# Edits to an antibody Fv against a YCII-related domain-containing protein

The target was a YCII-related domain-containing protein from Alphaproteobacteria.

Target sequence (residues cited without a prefix): MALLVSVTRVSHIPVGPELEEFHAAHKELFGDAAGKLIFLRDPNDANQAAVVGEVHDLEKMRAISRTPEGDAMMRKFGFVEQLSYFLEDD

Starting Fv (heavy chain H: and light chain L:, each numbered sequentially): VH: EVQLVQSGAEVKKPGESLKISCKGSGYTFAFVLVGWVRQMPGKGLEWMGMIDLESSVIRYSPSFQGQVTISADKSITTAYLQWSSLKASDTAMYYCARIYLIDDEDAKEPWGQGTLVTVSS VL: DIVMTQTPLSSPVTLGQPASISCRSSQSLVLFDGYNELSWLQQRPGQPPRLLIYKASDRASGVPDRFSGSGAGTDFTLKISRVEAEDVGVYYCMQAAHWPYTFGGGTKVEIK

Backbone model:
């Protein structure tokens, strides 16, 4: 289990009802592999965000994100391109 | 060892329908995708679409959306690619391939032998 | 769509000499777990494609160690340390980070 921070290009950041929809979809798809995600906006760039969350099963999380349904969900909620990532050291 | 065996070569006329198959061994469908790849004569490779064997969710590459139908029959571990109305421009070699999203220690990701489809009047 | 640009288009090589093939992607292929979803495929004349390298640098089962992959992010390289006659064919890079998966244009390796 580790904390992950991803710096990501986004088309938008989900807020309000859309954010609630995202959390539900993310929980449905990722289950126990990943914890709830927090979006941190870049106040100087509306198309950049940091995404923070716990990773419980890194390989499974990667696999889920690459499924047709996982990729489609991430793109629906604004994901465009990961610029960098950081994992907590063990 | 997993092998993907495709149906045999096809010679068709424009306007005819066609369904080709890709049969493999498989007992676990979690995190396994089957995709179809076109190779036009003398050209490179292009992904047409894929199906998630566990969920049966299908995705098409944009240029193939609405042009073909992908499906699978899990009970016989077979994926299909079909056209309702072939065009001469559909003449190509068609491959299937499996993508394993969870690491395979043998790292095989097999490809079928190919199905040559020739469409001519 | 992620565009994959391969160079060179043709690589005539003297038997026993090295070959190097470059692949550049229009977006980073790094997933949030740190792996690059970049594969190298070999297609010998008249044969289906065959996986050589996955995750940018890992050799697939049965692939000779004269084949090596390197790179990260958007820039990747396939090297053949000593080209043998059986290495003749077309080599493709392929990204499987994001749908639709896309291929490079291919590099033809041939013995001169």

All structures were computed, so every effect on binding described here is a prediction rather than a measurement.

## Design 1: H:L33->V

H:L33, in CDR-H1, rested against target P68 and was shortened to valine. Predicted affinity fell sharply, and the starting sequence remained the working design. The variant could not be placed reliably on the target. A shorter, beta-branched side chain may fit the proline ring less well than leucine.

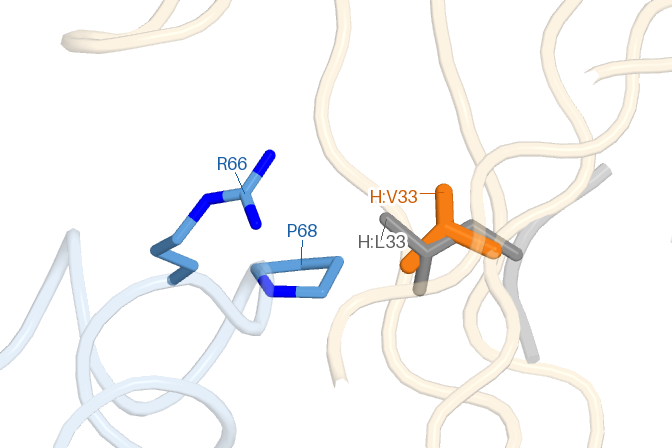
H:L33->V is shown near target R66 and P68, with the old side chain in gray, the new one in orange and target residues in blue. The close-ups each come from a single predicted structure, whose polar contacts are dashed; the text counts only contacts that most of the models share.

## Design 2: L:V30->L

In CDR-L1, L:V30 touched target Y85 and was lengthened to leucine. The edit was predicted to be tolerated, with essentially no change in binding, and was not carried forward. Leucine reached Q82 and S84 as well as Y85, and L:Q27 gained a hydrogen bond to the V80 backbone, but L:F32 lost contact with M61. These gains and losses may have cancelled out.

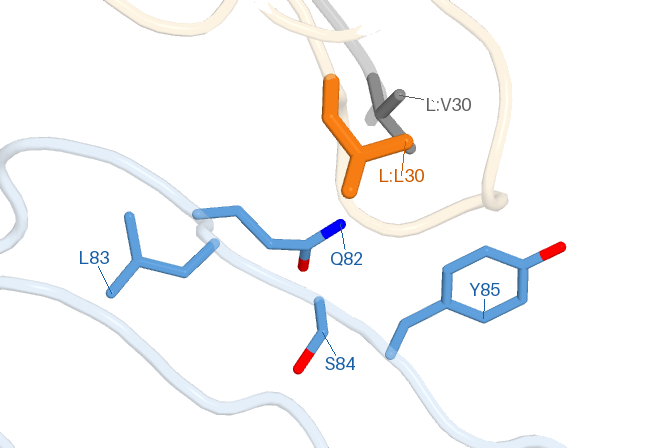
L:V30->L is shown with target Q82, L83, S84 and Y85.

## Design 3: L:A96->G

L:A96, in CDR-L3, hydrogen-bonded to target R66 through its backbone and was changed to glycine. The modelled interaction got weaker, so alanine stayed. No dependable binding geometry emerged. Glycine has the same backbone groups, which suggests that the cost came from a more flexible loop holding them less firmly in place.

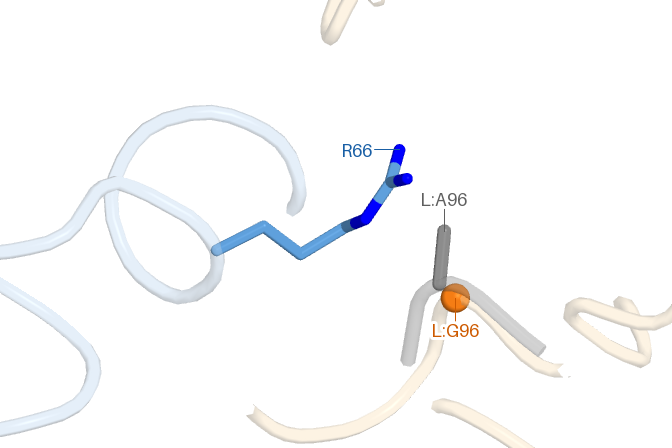
L:A96->G is shown beside target R66.

## Design 4: H:L33->Y

Tyrosine replaced H:L33, the CDR-H1 leucine next to target P68. By the model, this design was far less likely to bind, and it was dropped. Its contacts could not be assigned with confidence. Since both the smaller valine and the larger tyrosine fared poorly, the site appeared to depend on a particular shape.

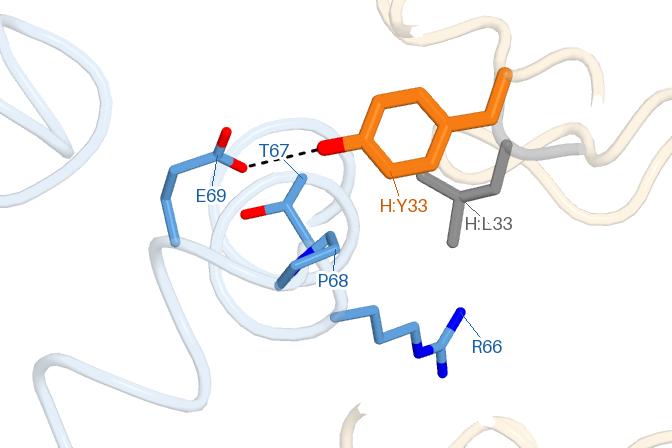
H:L33->Y is shown with target R66, T67, P68 and E69.

## Design 5: L:F32->S

L:F32, in CDR-L1, lay against target M61, S65 and M74 and was replaced by serine. The edit was predicted to be highly damaging and was not kept. The model gave no trustworthy arrangement of the complex. Methionines pack well around aromatic rings, and a small polar side chain probably left this hydrophobic patch unfilled.

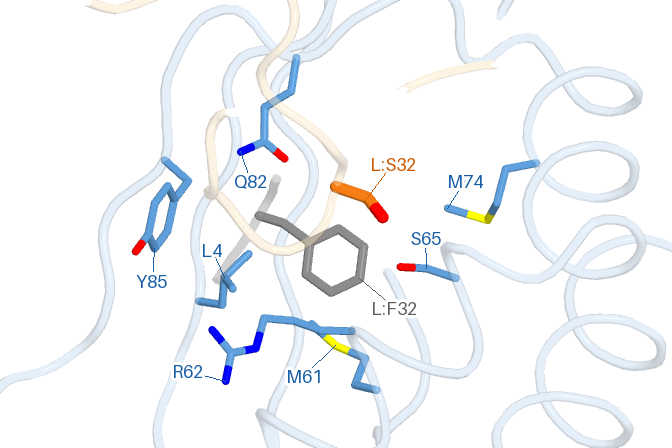
L:F32->S is shown among target L4, M61, R62, S65, M74, Q82 and Y85.

## Design 6: H:D52->L

H:D52, in CDR-H2, touched target P68 while sitting close to the like charge of E69. It was changed to leucine, which is similar in shape but nonpolar. A steep fall in predicted affinity followed, and aspartate was retained. The variant's placement was uncertain. Any relief from repulsion was apparently outweighed, perhaps because the aspartate supports the loop's conformation.

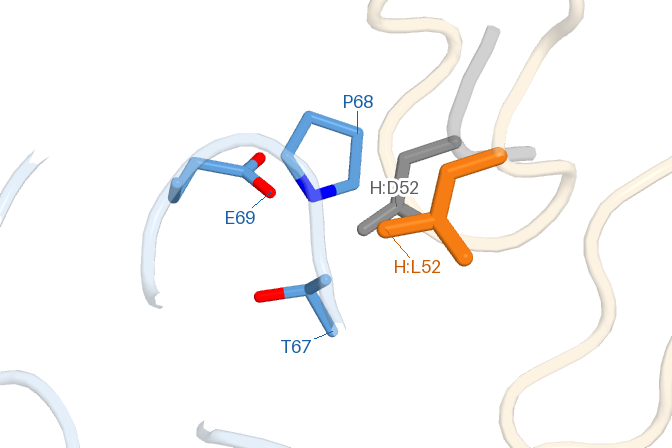
H:D52->L is shown with target T67, P68 and E69.

## Design 7: L:W99->R

Arginine was substituted for L:W99, a CDR-L3 residue whose backbone hydrogen-bonded to target R75. This was predicted to be harmful, leaving the working design unchanged. The arginine touched D71 and hydrogen-bonded to the R66 backbone, but the backbone bonds from L:L31 to Q82 and from L:A96 to R66 disappeared. Its new contacts may have come at the cost of shifting the light-chain loops.

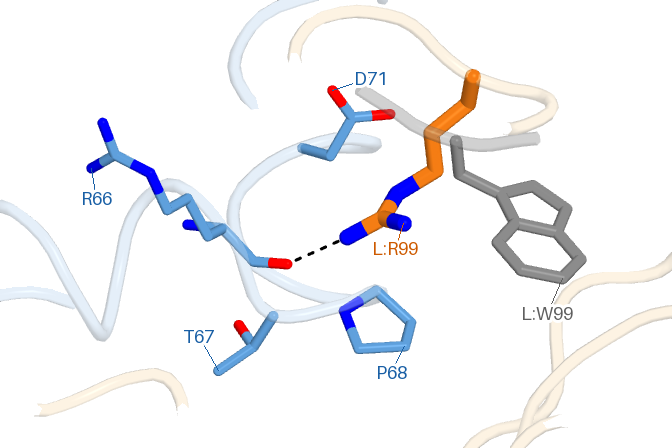
L:W99->R is shown with target R66, T67, P68 and D71.

## Design 8: L:D33->T

L:D33, in CDR-L1, contacted target L58 and R62 and formed a salt bridge with the latter. With threonine in its place, the modelled interaction became much weaker, and the edit was discarded. No reliable contacts could be read from the variant. Removing a negative charge beside the target arginine was the likely cause.

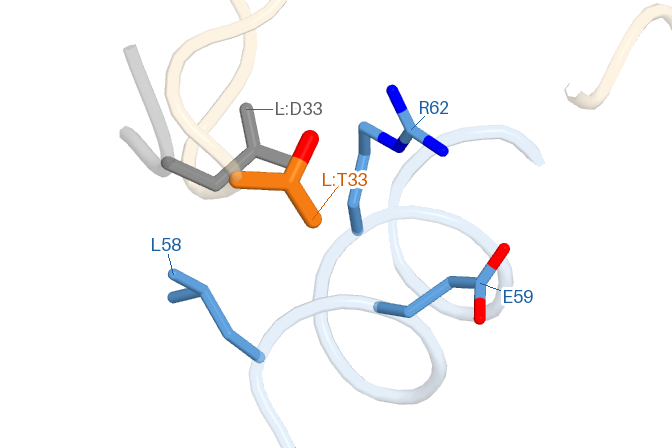
L:D33->T is overlaid on the working design's pose, with target L58, E59 and R62.

## Design 9: L:K55->D

In CDR-L2, L:K55 held a positive charge near target R62, and aspartate reversed that charge. Predicted affinity fell, so lysine stayed.

The aspartate formed salt bridges with R62 and R66. In addition, L:D33 paired with R66, L:H98 hydrogen-bonded to D71 and L:V30 reached Q82. On the heavy chain, H:D103 no longer lay near the like charge of E59, but H:D52 lost P68 and H:R59 lost its salt bridge with D71. These largely favorable-looking changes did not explain the outcome.

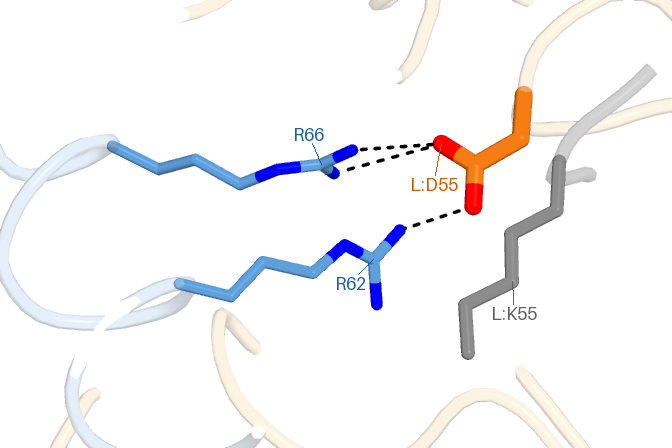
L:K55->D is shown with target R62 and R66.

## Design 10: H:L33->F

H:L33, which met target P68, was changed to phenylalanine. The model predicted severe damage to binding, and leucine was kept. The Fv had no well-defined position on the target. Because phenylalanine lacks tyrosine's hydroxyl, the problem they shared was more plausibly the bulk and rigidity of the ring.

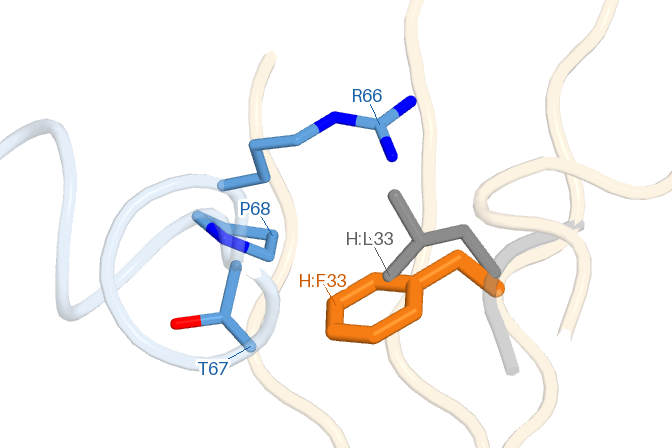
H:L33->F is overlaid on the working design's pose, with target R66, T67 and P68.

## Design 11: H:L101->H

H:L101, in CDR-H3, nestled against target A63, R66 and T67 at the end of a helix. Histidine there made binding much less likely, by the model, and was not adopted. The resulting complex was too uncertain to interpret. A flat, polar ring probably matched the methyl groups of A63 and T67 less well than leucine did.

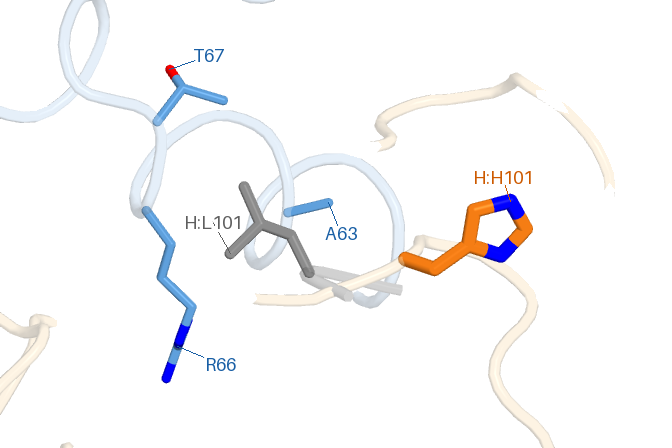
H:L101->H is shown with target A63, R66 and T67.

## Design 12: H:L33->M

Methionine, a flexible hydrophobic residue, replaced H:L33 against target P68. Predicted affinity dropped steeply, and the edit was set aside. No credible pose was obtained. Together with valine, tyrosine and phenylalanine, this suggested that hydrophobicity alone was insufficient and that leucine's length and branching both mattered.

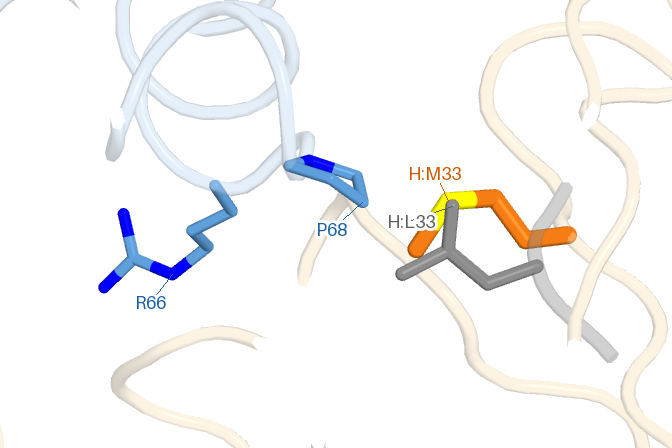
H:L33->M is shown with target R66 and P68.

## Design 13: L:Y35->N

L:Y35, in CDR-L1, lay alongside target R62 and was changed to asparagine. The edit was predicted to be very harmful, and tyrosine remained. The new contacts were unresolved. An aromatic ring offers arginine a broad surface to lie against, which the short amide presumably could not supply.

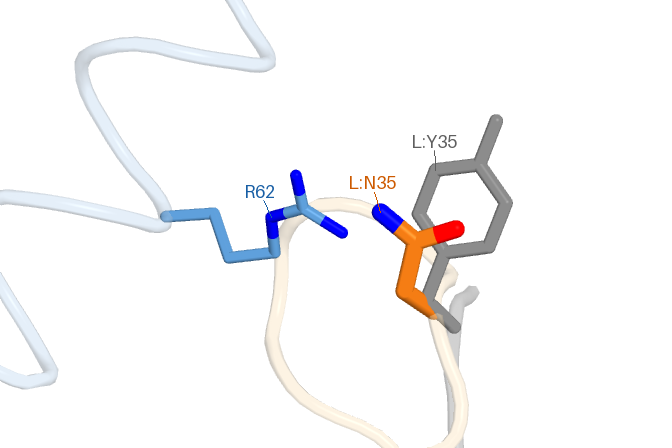
L:Y35->N is overlaid on the working design's pose, with target R62.

## Design 14: L:Y101->Q

L:Y101, in CDR-L3, only grazed target R66 and was replaced by glutamine. The modelled interaction weakened greatly, and the edit was dropped. The model did not settle on a binding mode, and so slight a contact did not account for the loss. The tyrosine may instead brace the neighboring loops where the heavy and light chains meet.

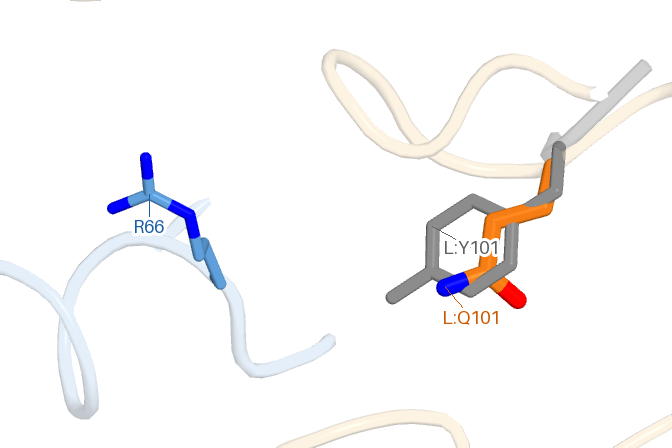
L:Y101->Q is shown beside target R66.

## Design 15: H:F31->V

H:F31, in CDR-H1, covered K60, A63 and I64 on one face of a target helix. Changing it to valine was predicted to be strongly damaging, so phenylalanine stayed. The variant's orientation was not dependable. Valine is also hydrophobic, but it was probably too small to span adjacent helical turns.

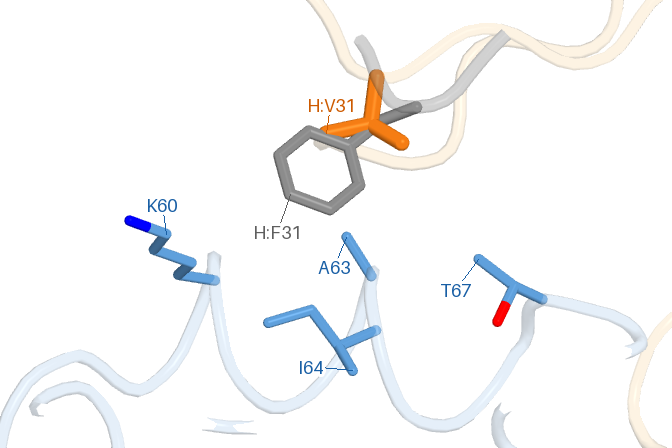
H:F31->V is shown with target K60, A63, I64 and T67.

## Design 16: H:R59->V

H:R59, in CDR-H2, touched target P68, hydrogen-bonded to its backbone and formed a salt bridge with D71. It was replaced by valine. Predicted affinity rose, and this became the working design.

Valine kept only the nonpolar contact with P68. Elsewhere, L:D33 gained a salt bridge with R66 and L:H98 a hydrogen bond to D71. The backbone bonds from H:D103 to E59 and from L:L31 to Q82 were lost, as was the contact between L:Q27 and E81. A compact hydrophobic residue may suit the proline better than arginine, whose polar bonds must repay the cost of shedding water and immobilizing a long side chain.

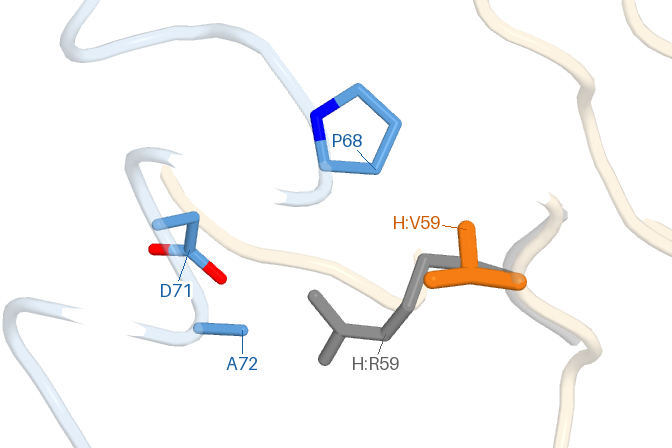
H:R59->V is shown with target P68, D71 and A72.

## Design 17: H:L101->E

With H:R59->V in place, glutamate replaced H:L101, the CDR-H3 contact for target A63, R66 and T67. The modelled interaction was far weaker than that of the working design, and leucine was retained. No convincing complex emerged, although R66 offered an opposite charge. As with histidine, a polar group seemed ill suited to a site that relies on nonpolar packing.

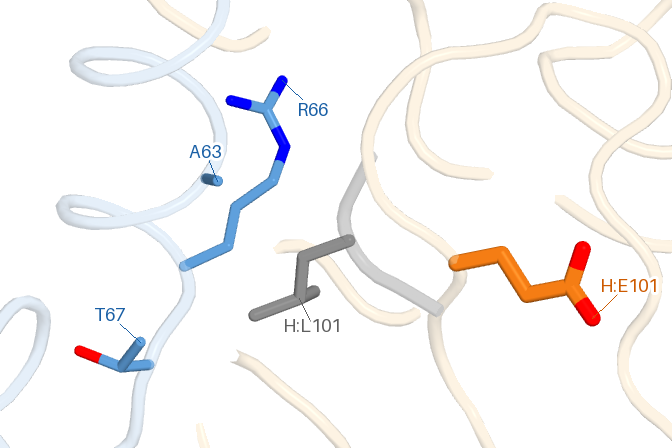
H:L101->E is overlaid on the working design's pose, with target A63, R66 and T67.

## Design 18: L:H98->Q

L:H98, in CDR-L3, hydrogen-bonded to target D71 in the working design and was changed to glutamine. The edit was predicted to be advantageous and was carried forward.

Glutamine lay against R75 and hydrogen-bonded to the V80 backbone. L:Q27 regained E81, the L:V30 backbone bonded to Q82, and H:V57 came into contact with P68. Meanwhile, H:M50 lost P68, L:Y35 lost R62, and the salt bridge between L:D33 and R66 disappeared. The flexible amide may have helped seat the light chain along the target strand from V80 to Q82.

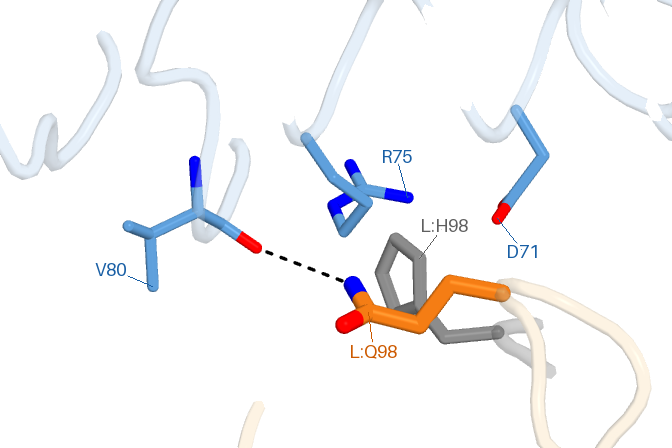
L:H98->Q is shown with target D71, R75 and V80.

## H:R59->V/L:H98->Q and the target's preferences

The best design overall was H:R59->V/L:H98->Q. Its predicted affinity was far above that of the starting Fv, and its interface was modelled with confidence.

Final sequence: VH: EVQLVQSGAEVKKPGESLKISCKGSGYTFAFVLVGWVRQMPGKGLEWMGMIDLESSVIVYSPSFQGQVTISADKSITTAYLQWSSLKASDTAMYYCARIYLIDDEDAKEPWGQGTLVTVSS VL: DIVMTQTPLSSPVTLGQPASISCRSSQSLVLFDGYNELSWLQQRPGQPPRLLIYKASDRASGVPDRFSGSGAGTDFTLKISRVEAEDVGVYYCMQAAQWPYTFGGGTKVEIK

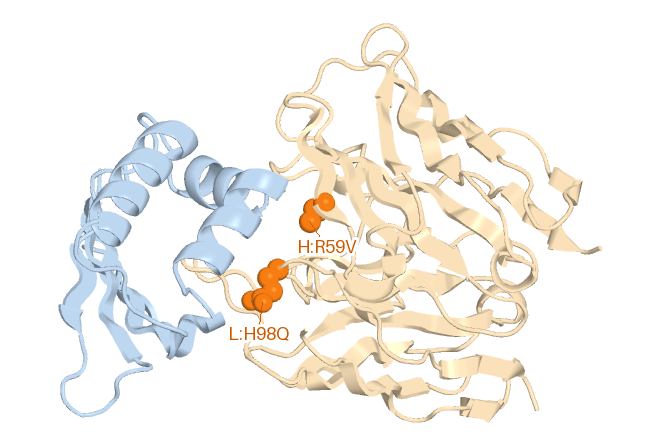
The whole final complex is shown with the target in pale blue, the binder in pale orange and the side chains of H:R59->V/L:H98->Q as orange spheres.

On the heavy chain, the predictions favored closely fitted nonpolar side chains along target K60 to P68. These were a large aromatic at H:F31, leucines at H:L33 and H:L101, and the compact H:V59 beside P68. On the light chain, they favored an aromatic at L:F32 against the patch around M61, an acid at L:D33 facing R62, and an amide at L:Q98 that could reach the V80 backbone. L:E37 paired with R62 and R66 in both the starting and final complexes, but was never edited.

The predictions argued against reshaping H:L33, making H:L101 polar, neutralizing L:D33 or shrinking H:F31 and L:F32. They also favored keeping L:Y35, L:A96, L:W99 and L:Y101, although their side chains made little or no contact with the target in the final complex. Charge pairing alone was a poor guide: edits that removed apparent repulsions at H:D52 and L:K55 lowered predicted affinity, whereas exchanging the salt-bridging H:R59 for valine raised it.